Interviewer: The target is a VCBS repeat-containing protein from Dialister: MSHTGKITAVLAGLAFLSGGLSASASDGMHYVAAENRFLGPEISCELSEEAGDTAVKTALIEGLEIPQKELSGTRWYYDYVDLSGTGERDVLALLSGPWFSGTGGDTLVWLVSDGNGWKVHQTLTLVRSPVIAADLSGNGRKSLIVYRAGGGTRGMWVELDQVQQENDEYLFTTVNDGVKAPDLGTLKGTALFADDMILDQMTGSYKTLG

The starting binder is an antibody Fv: VH: QVQLQESGPGLVAPSQSLSITCTVSGFSLILFEINWVRQPPGKGLEWLGMILSGRLTFYNSALKSRLSISKDNSKSQVFLKMNSLHTDDTARYYCARGYMPQINYWGQGTTVTVSS VL: DIVLTQSPASLSASVGETVTITCRASGNINKYLAWYQQKQGKSPQLLVYYFDKRADGVPSRFSGSGSGTQYSLKINSLQPDDFGSYYCQHTSQTITFGGGTKLEIK

The two are predicted to dock like this:
Amino acid sequence: MSHTGKITAVLAGLAFLSGGLSASASDGMHYVAAENRFLGPEISCELSEEAGDTAVKTALIEGLEIPQKELSGTRWYYDYVDLSGTGERDVLALLSGPWFSGTGGDTLVWLVSDGNGWKVHQTLTLVRSPVIAADLSGNGRKSLIVYRAGGGTRGMWVELDQVQQENDEYLFTTVNDGVKAPDLGTLKGTALFADDMILDQMTGSYKTLG
Amino acid sequence: QVQLQESGPGLVAPSQSLSITCTVSGFSLILFEINWVRQPPGKGLEWLGMILSGRLTFYNSALKSRLSISKDNSKSQVFLKMNSLHTDDTARYYCARGYMPQINYWGQGTTVTVSS
Amino acid sequence: DIVLTQSPASLSASVGETVTITCRASGNINKYLAWYQQKQGKSPQLLVYYFDKRADGVPSRFSGSGSGTQYSLKINSLQPDDFGSYYCQHTSQTITFGGGTKLEIK
């Protein structure tokens, strides 16, 4: 069951631990403590799943050919999310560690059901949490809005839209090469992986693939 | 097993365009990124650019105006195009598979000589 | 963009010696550094990633170290097969290689 719930209690805890998030949300903006970022009032926050789904974990390890020695060093966060608008949920997983990360970000993985478990459908590198899922077209099919920065490059929010391929499958692609970004102040959507990942690292309170 | 094979023109005249095809097997271009790297004779490695699963591309800033990377997922092929060639573009050209932060599978490379 | 400066540019050493190659980044790269070996006439091969993790099949006589902007590759007890060129590499939104170090037999 996904956590599409209220951020109110979580934000209070997150705000004090990151030190920079004691600021009020009086103008309707939300902070994500791990990113110290302002999100608009119509963007709800969803924490990642606390328990490691074994089928998701197995699909990640096998589908991405992850070396055995990297499993314990790979942190992962995941959420169930309705990307098609049909009510059927997919998995988005964010992987961080020596195999999957650089100064430009981490690796996002899209998994779809294959009837017996999960199958890796697409990977997207250079992704930072949170990942905002939003129905920009109004037809239920979600776009992703992600923040890209690093390597001296100026940060910006980038839109990734689902584009249907010749085989009828959808893939996330960039609509604009970092030019068109939705106004986060009015955007309606869900910020996935809204965990305080800095706090998780400090306390050792995170999942690994090991 | 993971394999990458470059196929290019060998000899090209200055001011013309270079086209190289990387044919891959043993993995899906939807799951892994492909990098292009070149090495002039007797010199070091120079990264040219990469193409990600979602067709997002990144290029070496010094060469960006002359480079284009594209792919055909169904044919398992990645394409490098470079315009306005100079003799300094003479090099061995590699395609290589990687995840950040490393490139762990390399093709054998193909040599391109730019000469009149 | 991050610039990687390798030193020395070339190095002569005998079988059995221990050598160290350095890579300096123009800014903090937080241990996101890889090392590659390229033997004459061959493609590069990954040796080390994330500053000190050896790729599969790489002998333990190769070791990486460093932090911040300063990184090193150490090769203990050089073997004949170790002579060739070595490159450091960093990944951000783009990829940067160091200028290389040629290791030759003395």
């Amino acid at each position: 069951m996904s956590h599409t719930g209220k951020i109110t209690a979580v934000l209070a805890g997150l705000a004090f631990l990151s030190g920079g998030l004691s600021a009020s949300a009086s103008d309707g903006m939300h902070y994500v403590a791990a990113e110290n970022r302002f999100l608009g009032p119509e963007i709800s926050c969803e924490l990642s799943e606390e328990a490691g789904d074994t089928a998701v974990k197995t699909a990640l390890i096998e589908g991405l050919e992850i070396p055995q020695k990297e499993l314990s060093g790979t942190r992962w966060y995941y959420d169930y999310v309705d990307l098609s608008g049909t009510g059927e949920r997919d998995v988005l997983a964010l992987l961080s560690g020596p195999w999957f990360s650089g100064t430009g970000g981490d690796t996002l993985v899209w998994l779809v059901s294959d009837g017996n478990g999960w199958k890796v459908h697409q990977t997207l590198t250079l992704v930072r949490s949170p990942v905002i899922a939003a129905d920009l077209s109004g037809n239920g099919r979600k776009s992703l809005i992600v923040y890209r920065a690093g390597g001296g490059t100026r940060g910006m929010w980038v839109e990734l839209d689902q584009v249907q391929q010749e085989n009828d499958e959808y893939l996330f692609t960039t609509v604009n090469d970092g030019v068109k970004a939705p106004d986060l102040g009015t955007l309606k959507g869900t910020a996935l992986f809204a965990d305080d990942m800095i706090l998780d690292q400090m306390t050792g309170s995170y999942k690994t693939l090991g | 097993q993971v394999q990458l094979q470059e196929s290019g023109p060998g000899l090209v005249a200055p001011s013309q365009s270079l086209s190289i095809t990387c044919t891959v097997s043993g993995f899906s271009l939807i799951l892994f990124e492909i990098n292009w790297v070149r090495q002039p004779p007797g010199k070091g490695l120079e990264w040219l650019g990469m193409i990600l699963s979602g067709r997002l591309t990144f290029y070496n800033s010094a060469l960006k105006s002359r480079l284009s990377i594209s792919k055909d997922n169904s044919k398992s092929q990645v394409f490098l195009k470079m315009n306005s060639l100079h003799t300094d573009d003479t090099a061995r050209y590699y395609c290589a598979r990687g995840y950040m932060p490393q490139i762990n599978y390399w093709g054998q490379g193909t040599t391109v000589t730019v000469s009149s | 963009d991050i610039v990687l400066t390798q030193s020395p540019a070339s190095l002569s050493a005998s079988v059995g010696e221990t050598v160290t190659i350095t890579c300096r980044a123009s800014g903090n790269i937080n241990k996101y550094l890889a090392w590659y070996q390229q033997k004459q006439g061959k493609s590069p091969q990954l040796l080390v990633y994330y500053f000190d993790k050896r790729a599969d099949g790489v002998p333990s006589r190769f070791s990486g170290s460093g932090s911040g902007t300063q990184y090193s590759l150490k090769i203990n007890s050089l073997q004949p097969d170790d002579f060739g060129s070595y490159y450091c590499q960093h990944t951000s939104q783009t990829i940067t290689f160091g200028g290389g170090t040629k290791l030759e037999i003395k």

Where does it sit?

Designer: The heavy chain, HC, lies against the target's Val120 to Leu126 strand. The light chain, LC, meets the Pro98 to Thr103 loop and helical Lys69 and Glu70. Numbering is sequential along each chain, and residues without HC or LC are the target's. All structures and outcomes here are computed predictions, not laboratory measurements.

Interviewer: What happens with LC Arg54→Leu + LC Thr91→Leu?

Designer: The arginine's backbone hydrogen-bonds to Lys69, and the threonine grazes Gly102 and Thr103. Predicted affinity holds about level, so the start remains the baseline. LC Leu54 keeps the bond, which needs no particular side chain, and LC Leu91 adds a backbone bond to Thr103 without evident benefit.

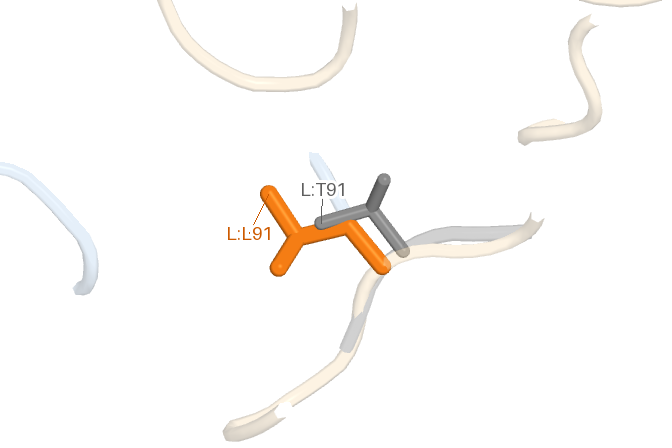
LC Thr91→Leu is shown with the old side chain gray and the new orange; target residues, blue elsewhere, are too distant to appear. Dashes in these pictures mark polar contacts in a single prediction; the discussion ignores those that don't recur across predictions.

Interviewer: And HC Ser53→Asn + LC Tyr50→Phe?

Designer: The serine hydrogen-bonds to Gln122, and the tyrosine rests on Pro98. This mutant is a large predicted loss. Phenylalanine still meets Pro98, but asparagine touches Gln122 without bonding, and HC Ile30 and HC Glu33 lose contacts. Asparagine may unsettle the fit along the strand, though the missing tyrosine hydroxyl could also matter.

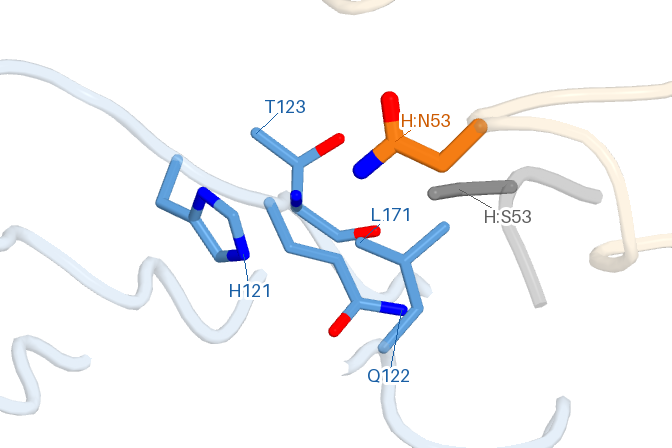
HC Ser53→Asn appears beside His121, Gln122, Thr123 and Leu171.

Interviewer: What about HC Leu31→Ser + HC Met100→Trp?

Designer: The leucine lies against Val120 and Gln122, its backbone bonding to Thr123. The methionine contacts Ser101, Thr125 and Leu126. Predicted affinity falls sharply. Serine keeps only the backbone bond, while tryptophan additionally reaches Gly102 and Gly104 through Asp106. Lost hydrophobic packing or crowding of that loop could be responsible.

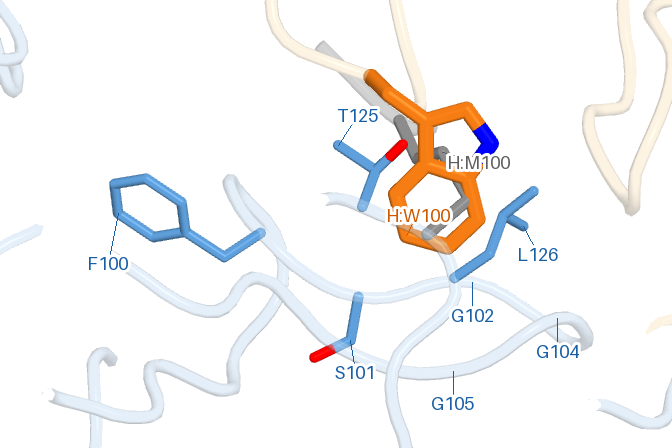
HC Met100→Trp is drawn with Ser101, Gly102, Gly104, Thr125 and Leu126.

Interviewer: How does HC Gly26→His + LC Tyr50→Pro fare?

Designer: The glycine has no consistent contact, and the tyrosine touches Pro98. The pair is predicted to diminish binding greatly. The mutant cannot be placed reliably on the target, so contacts offer no explanation. Proline might distort its loop.

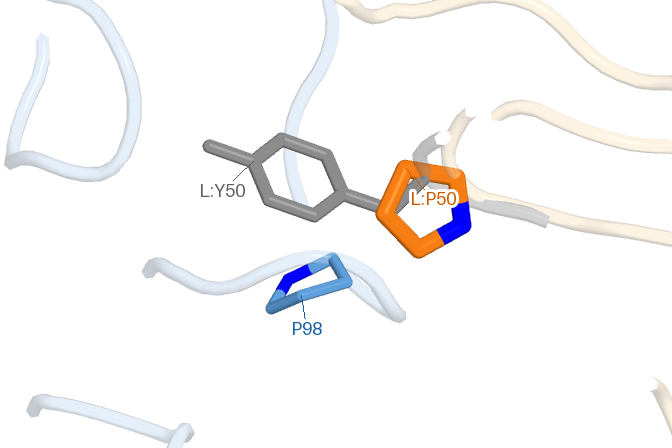
LC Tyr50→Pro is shown near Pro98.

Interviewer: And HC Leu31→Ile + LC Tyr32→Asp?

Designer: The leucine sits on Val120 and Gln122, and the tyrosine covers Ser101 through Thr103. Predicted affinity rises, making this the baseline. Isoleucine contacts Val120 and Thr123, keeping the backbone bond, and HC Ile30 gains a backbone-to-backbone bond with Thr123. Aspartate touches Gly102 and bonds to Thr103's backbone, while LC His90 loses its bond to Thr103. Better strand pairing or a polar partner for the loop may explain it.

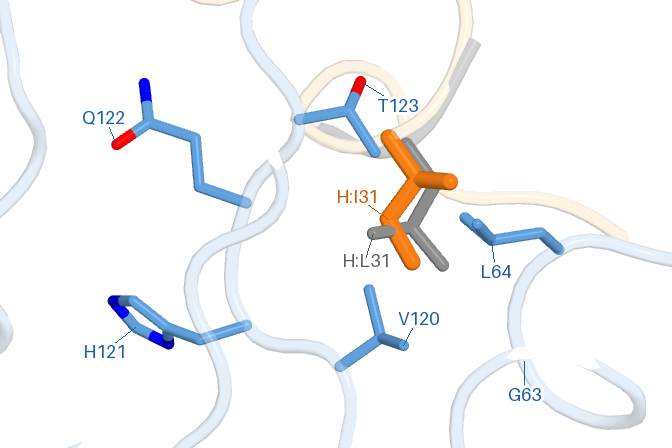
HC Leu31→Ile appears with Val120, Gln122 and Thr123.

Interviewer: What of LC Tyr50→His + LC Lys53→Trp?

Designer: Both old residues touch Pro98, and the tyrosine now also lies against Gly28, bonding to its backbone. The result is a predicted loss. Both replacements meet Pro98 and tryptophan adds Glu70, but the Gly28 contacts vanish, perhaps because histidine is too short.

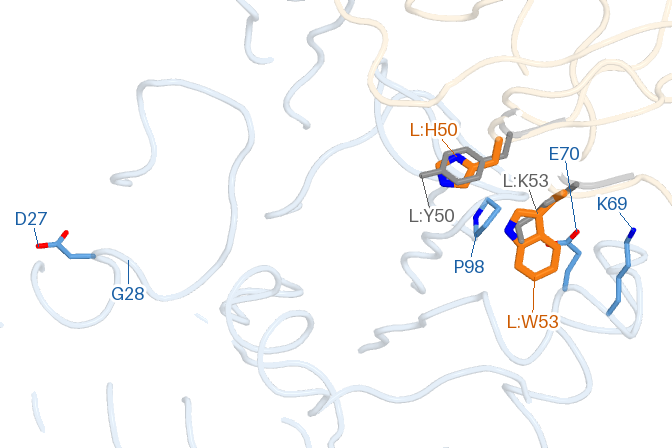
LC Tyr50→His + LC Lys53→Trp is shown with Gly28, Glu70 and Pro98.

Interviewer: How about HC Glu33→Phe + LC Ser92→Arg?

Designer: The glutamate hydrogen-bonds to Thr125, while the serine skims Leu126 and the loops around Thr103 and Gly151. Predicted affinity decreases steeply. Phenylalanine touches Thr125 but cannot bond to it, arginine makes only glancing contact, and HC Gln102 loses its bond to Trp99. Either bulky replacement may disturb its neighbours.

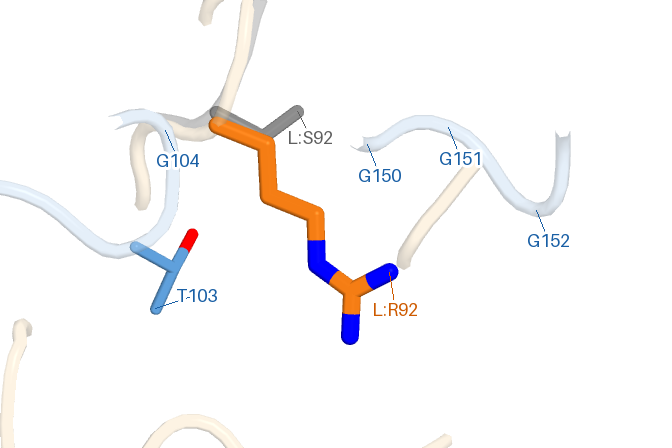
LC Ser92→Arg is drawn beside Thr103, Gly104 and Gly150 through Gly152.

Interviewer: And HC Ile30→Thr + HC Gly54→Asp?

Designer: The isoleucine touches Leu171 and pairs backbones with Thr123, as the glycine does with Thr174. This is a predicted gain, and both swaps join the baseline. Those contacts persist, and threonine adds a bond to His121's backbone. Aspartate forms a salt bridge with Arg148, bonds to Thr174 and nestles against Leu124, Leu160 and Thr173. Either swap could help by satisfying nearby polar groups.

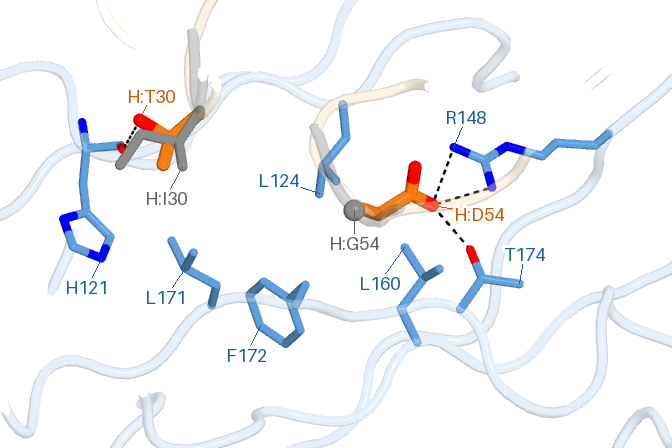
HC Ile30→Thr + HC Gly54→Asp appears with His121, Arg148, Leu171 and Thr174.

Interviewer: What does HC Tyr99→His + LC Asp56→Lys do?

Designer: The tyrosine leans on Trp99 and Phe100. The aspartate, initially salt-bridged to Lys69, now only brushes it and Pro67. Predicted affinity is essentially unchanged, and the baseline stays. Histidine keeps Phe100 and lysine finds no stable partner, suggesting the lost contacts contribute little.

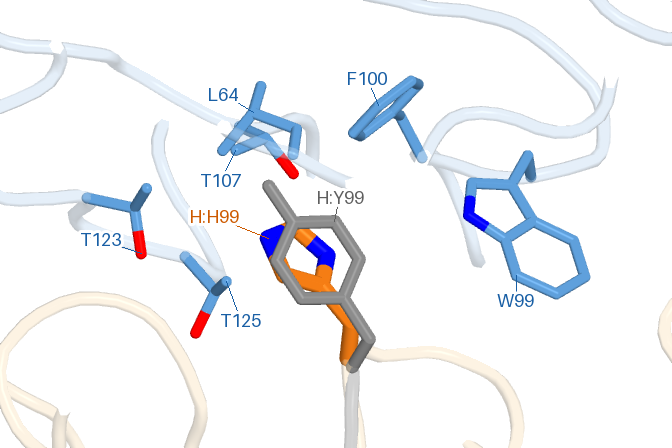
HC Tyr99→His is shown near Leu64, Trp99 and Phe100.

Interviewer: And HC Tyr105→His + LC Ile29→Glu?

Designer: The tyrosine makes no lasting contact, and the isoleucine grazes Thr103. There is no clear predicted gain or loss, so neither swap is kept. The replacements are equally peripheral, which probably explains it.

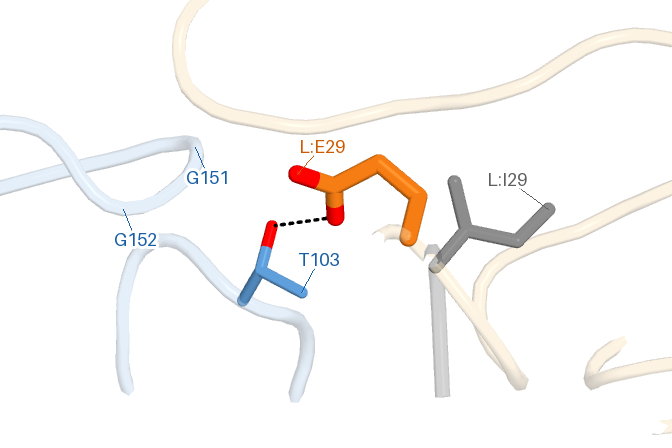
LC Ile29→Glu is drawn with Thr103, Gly151 and Gly152.

Interviewer: What about HC Leu52→Phe + LC Asp32→Ser + LC Asp56→Gly?

Designer: The leucine contacts Leu126, LC Asp32 touches Gly102 and bonds to Thr103, and LC Asp56 skims Pro67 and Lys69. Predicted affinity falls. Phenylalanine retains Leu126, glycine has no steady partner, and serine loses the Thr103 bonds. Serine's shorter reach is a plausible cause, though it is not isolated.

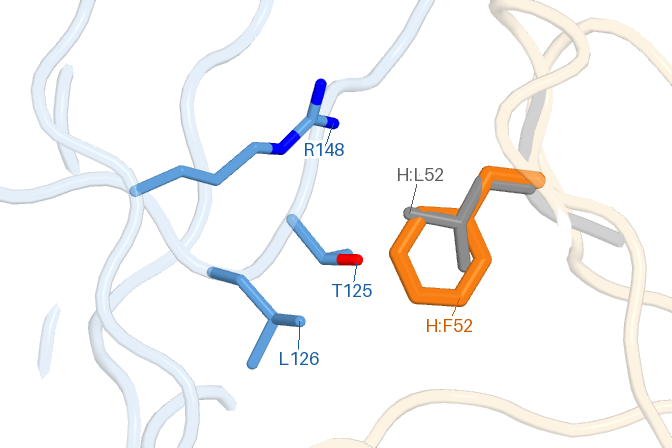
HC Leu52→Phe appears beside Thr125, Leu126 and Arg148.

Interviewer: How does HC Leu52→Ile + LC Tyr49→Lys + LC Thr91→Asn compare?

Designer: The leucine meets Leu126, and the threonine brushes Thr103. The tyrosine, a framework residue, bonds to Glu70 and lies against Pro98 and Trp99. The predicted loss is large. Isoleucine scarcely reaches Leu126, and asparagine stays marginal. Lysine salt-bridges Glu70 and keeps Trp99 but loses Pro98. The new charge pair apparently cannot offset the lost packing.

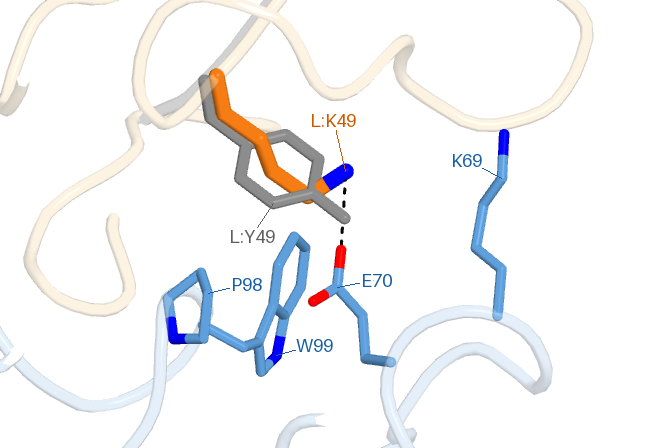
LC Tyr49→Lys is shown with Lys69, Glu70, Pro98 and Trp99.

Interviewer: And HC Phe32→Arg + HC Tyr99→His + LC Asp56→Val?

Designer: The phenylalanine touches Glu65, the tyrosine meets Trp99 and Phe100, and the aspartate grazes Pro67 and Lys69. Predicted affinity hardly moves, leaving the baseline intact. Arginine bonds to Leu64's backbone, histidine keeps both aromatic neighbours and bonds to Trp99, and valine is unengaged. HC Glu33 loses its Thr125 bond, so the changes may cancel.

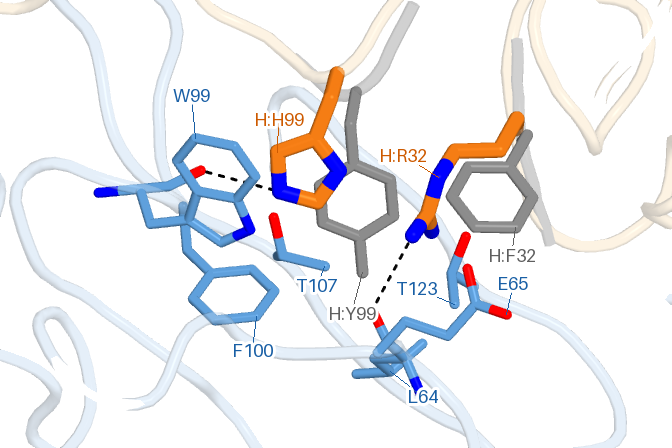
HC Phe32→Arg + HC Tyr99→His is drawn with Leu64, Glu65, Trp99 and Phe100.

Interviewer: What happens with HC Ser53→Thr + HC Leu56→Asp + HC Tyr99→Ser?

Designer: The serine now bonds to Thr123's backbone, the leucine lies against Arg148, Thr174 and Asp177, and the tyrosine contacts Trp99 and Phe100. The mutant is predicted to boost binding and becomes the baseline. Threonine preserves the bond, aspartate salt-bridges Arg148 while still touching Thr174, and HC Ser99 only grazes Trp99. Another acid beside Arg148 may outweigh the lost aromatic packing, but no swap can be credited alone.

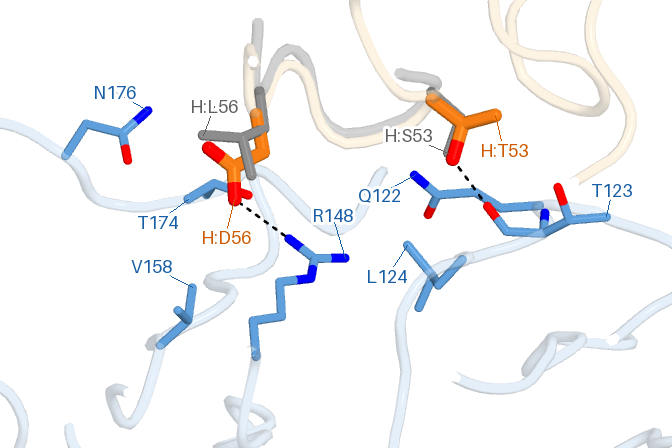
HC Ser53→Thr + HC Leu56→Asp appears with Thr123, Arg148 and Thr174.

Interviewer: Which design is best overall?

Designer: This one, with a confidently modelled interface and a large predicted gain over the start: VH: QVQLQESGPGLVAPSQSLSITCTVSGFSLTIFEINWVRQPPGKGLEWLGMILTDRDTFYNSALKSRLSISKDNSKSQVFLKMNSLHTDDTARYYCARGSMPQINYWGQGTTVTVSS VL: DIVLTQSPASLSASVGETVTITCRASGNINKDLAWYQQKQGKSPQLLVYYFDKRADGVPSRFSGSGSGTQYSLKINSLQPDDFGSYYCQHTSQTITFGGGTKLEIK

It carries HC Ile30→Thr + HC Leu31→Ile + HC Ser53→Thr + HC Gly54→Asp + HC Leu56→Asp + HC Tyr99→Ser + LC Tyr32→Asp.

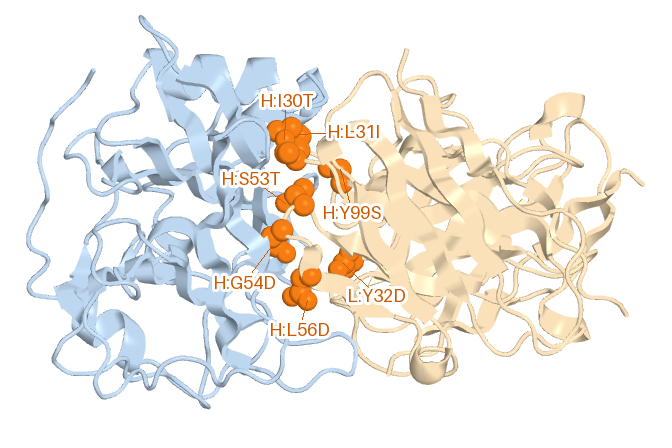
The whole complex shows the target pale blue, the binder pale orange and the changed side chains as orange spheres.

Interviewer: What does this target want from a binder?

Designer: Along the strand, the predictions favor backbone bonds to Thr123 from HC Thr30 and hydrophobic HC Ile31, a small hydroxyl side chain at HC 53, and nonpolar cover for Leu126 from HC Leu52, HC Phe58 and HC Met100. They favor acids at HC 54 and HC 56 facing Arg148, aspartate at LC 32 bonding to Thr103, and tyrosines at LC 49 and LC 50 beside Pro98. HC 99 and LC 56 appear tolerant.

Since the swaps come in groups, individual preferences are inferences. Still, the predictions argue against replacing those tyrosines, shrinking HC 31 or LC 32 to serine, putting asparagine at HC 53, or adding bulk at HC 33, HC 100 or LC 92.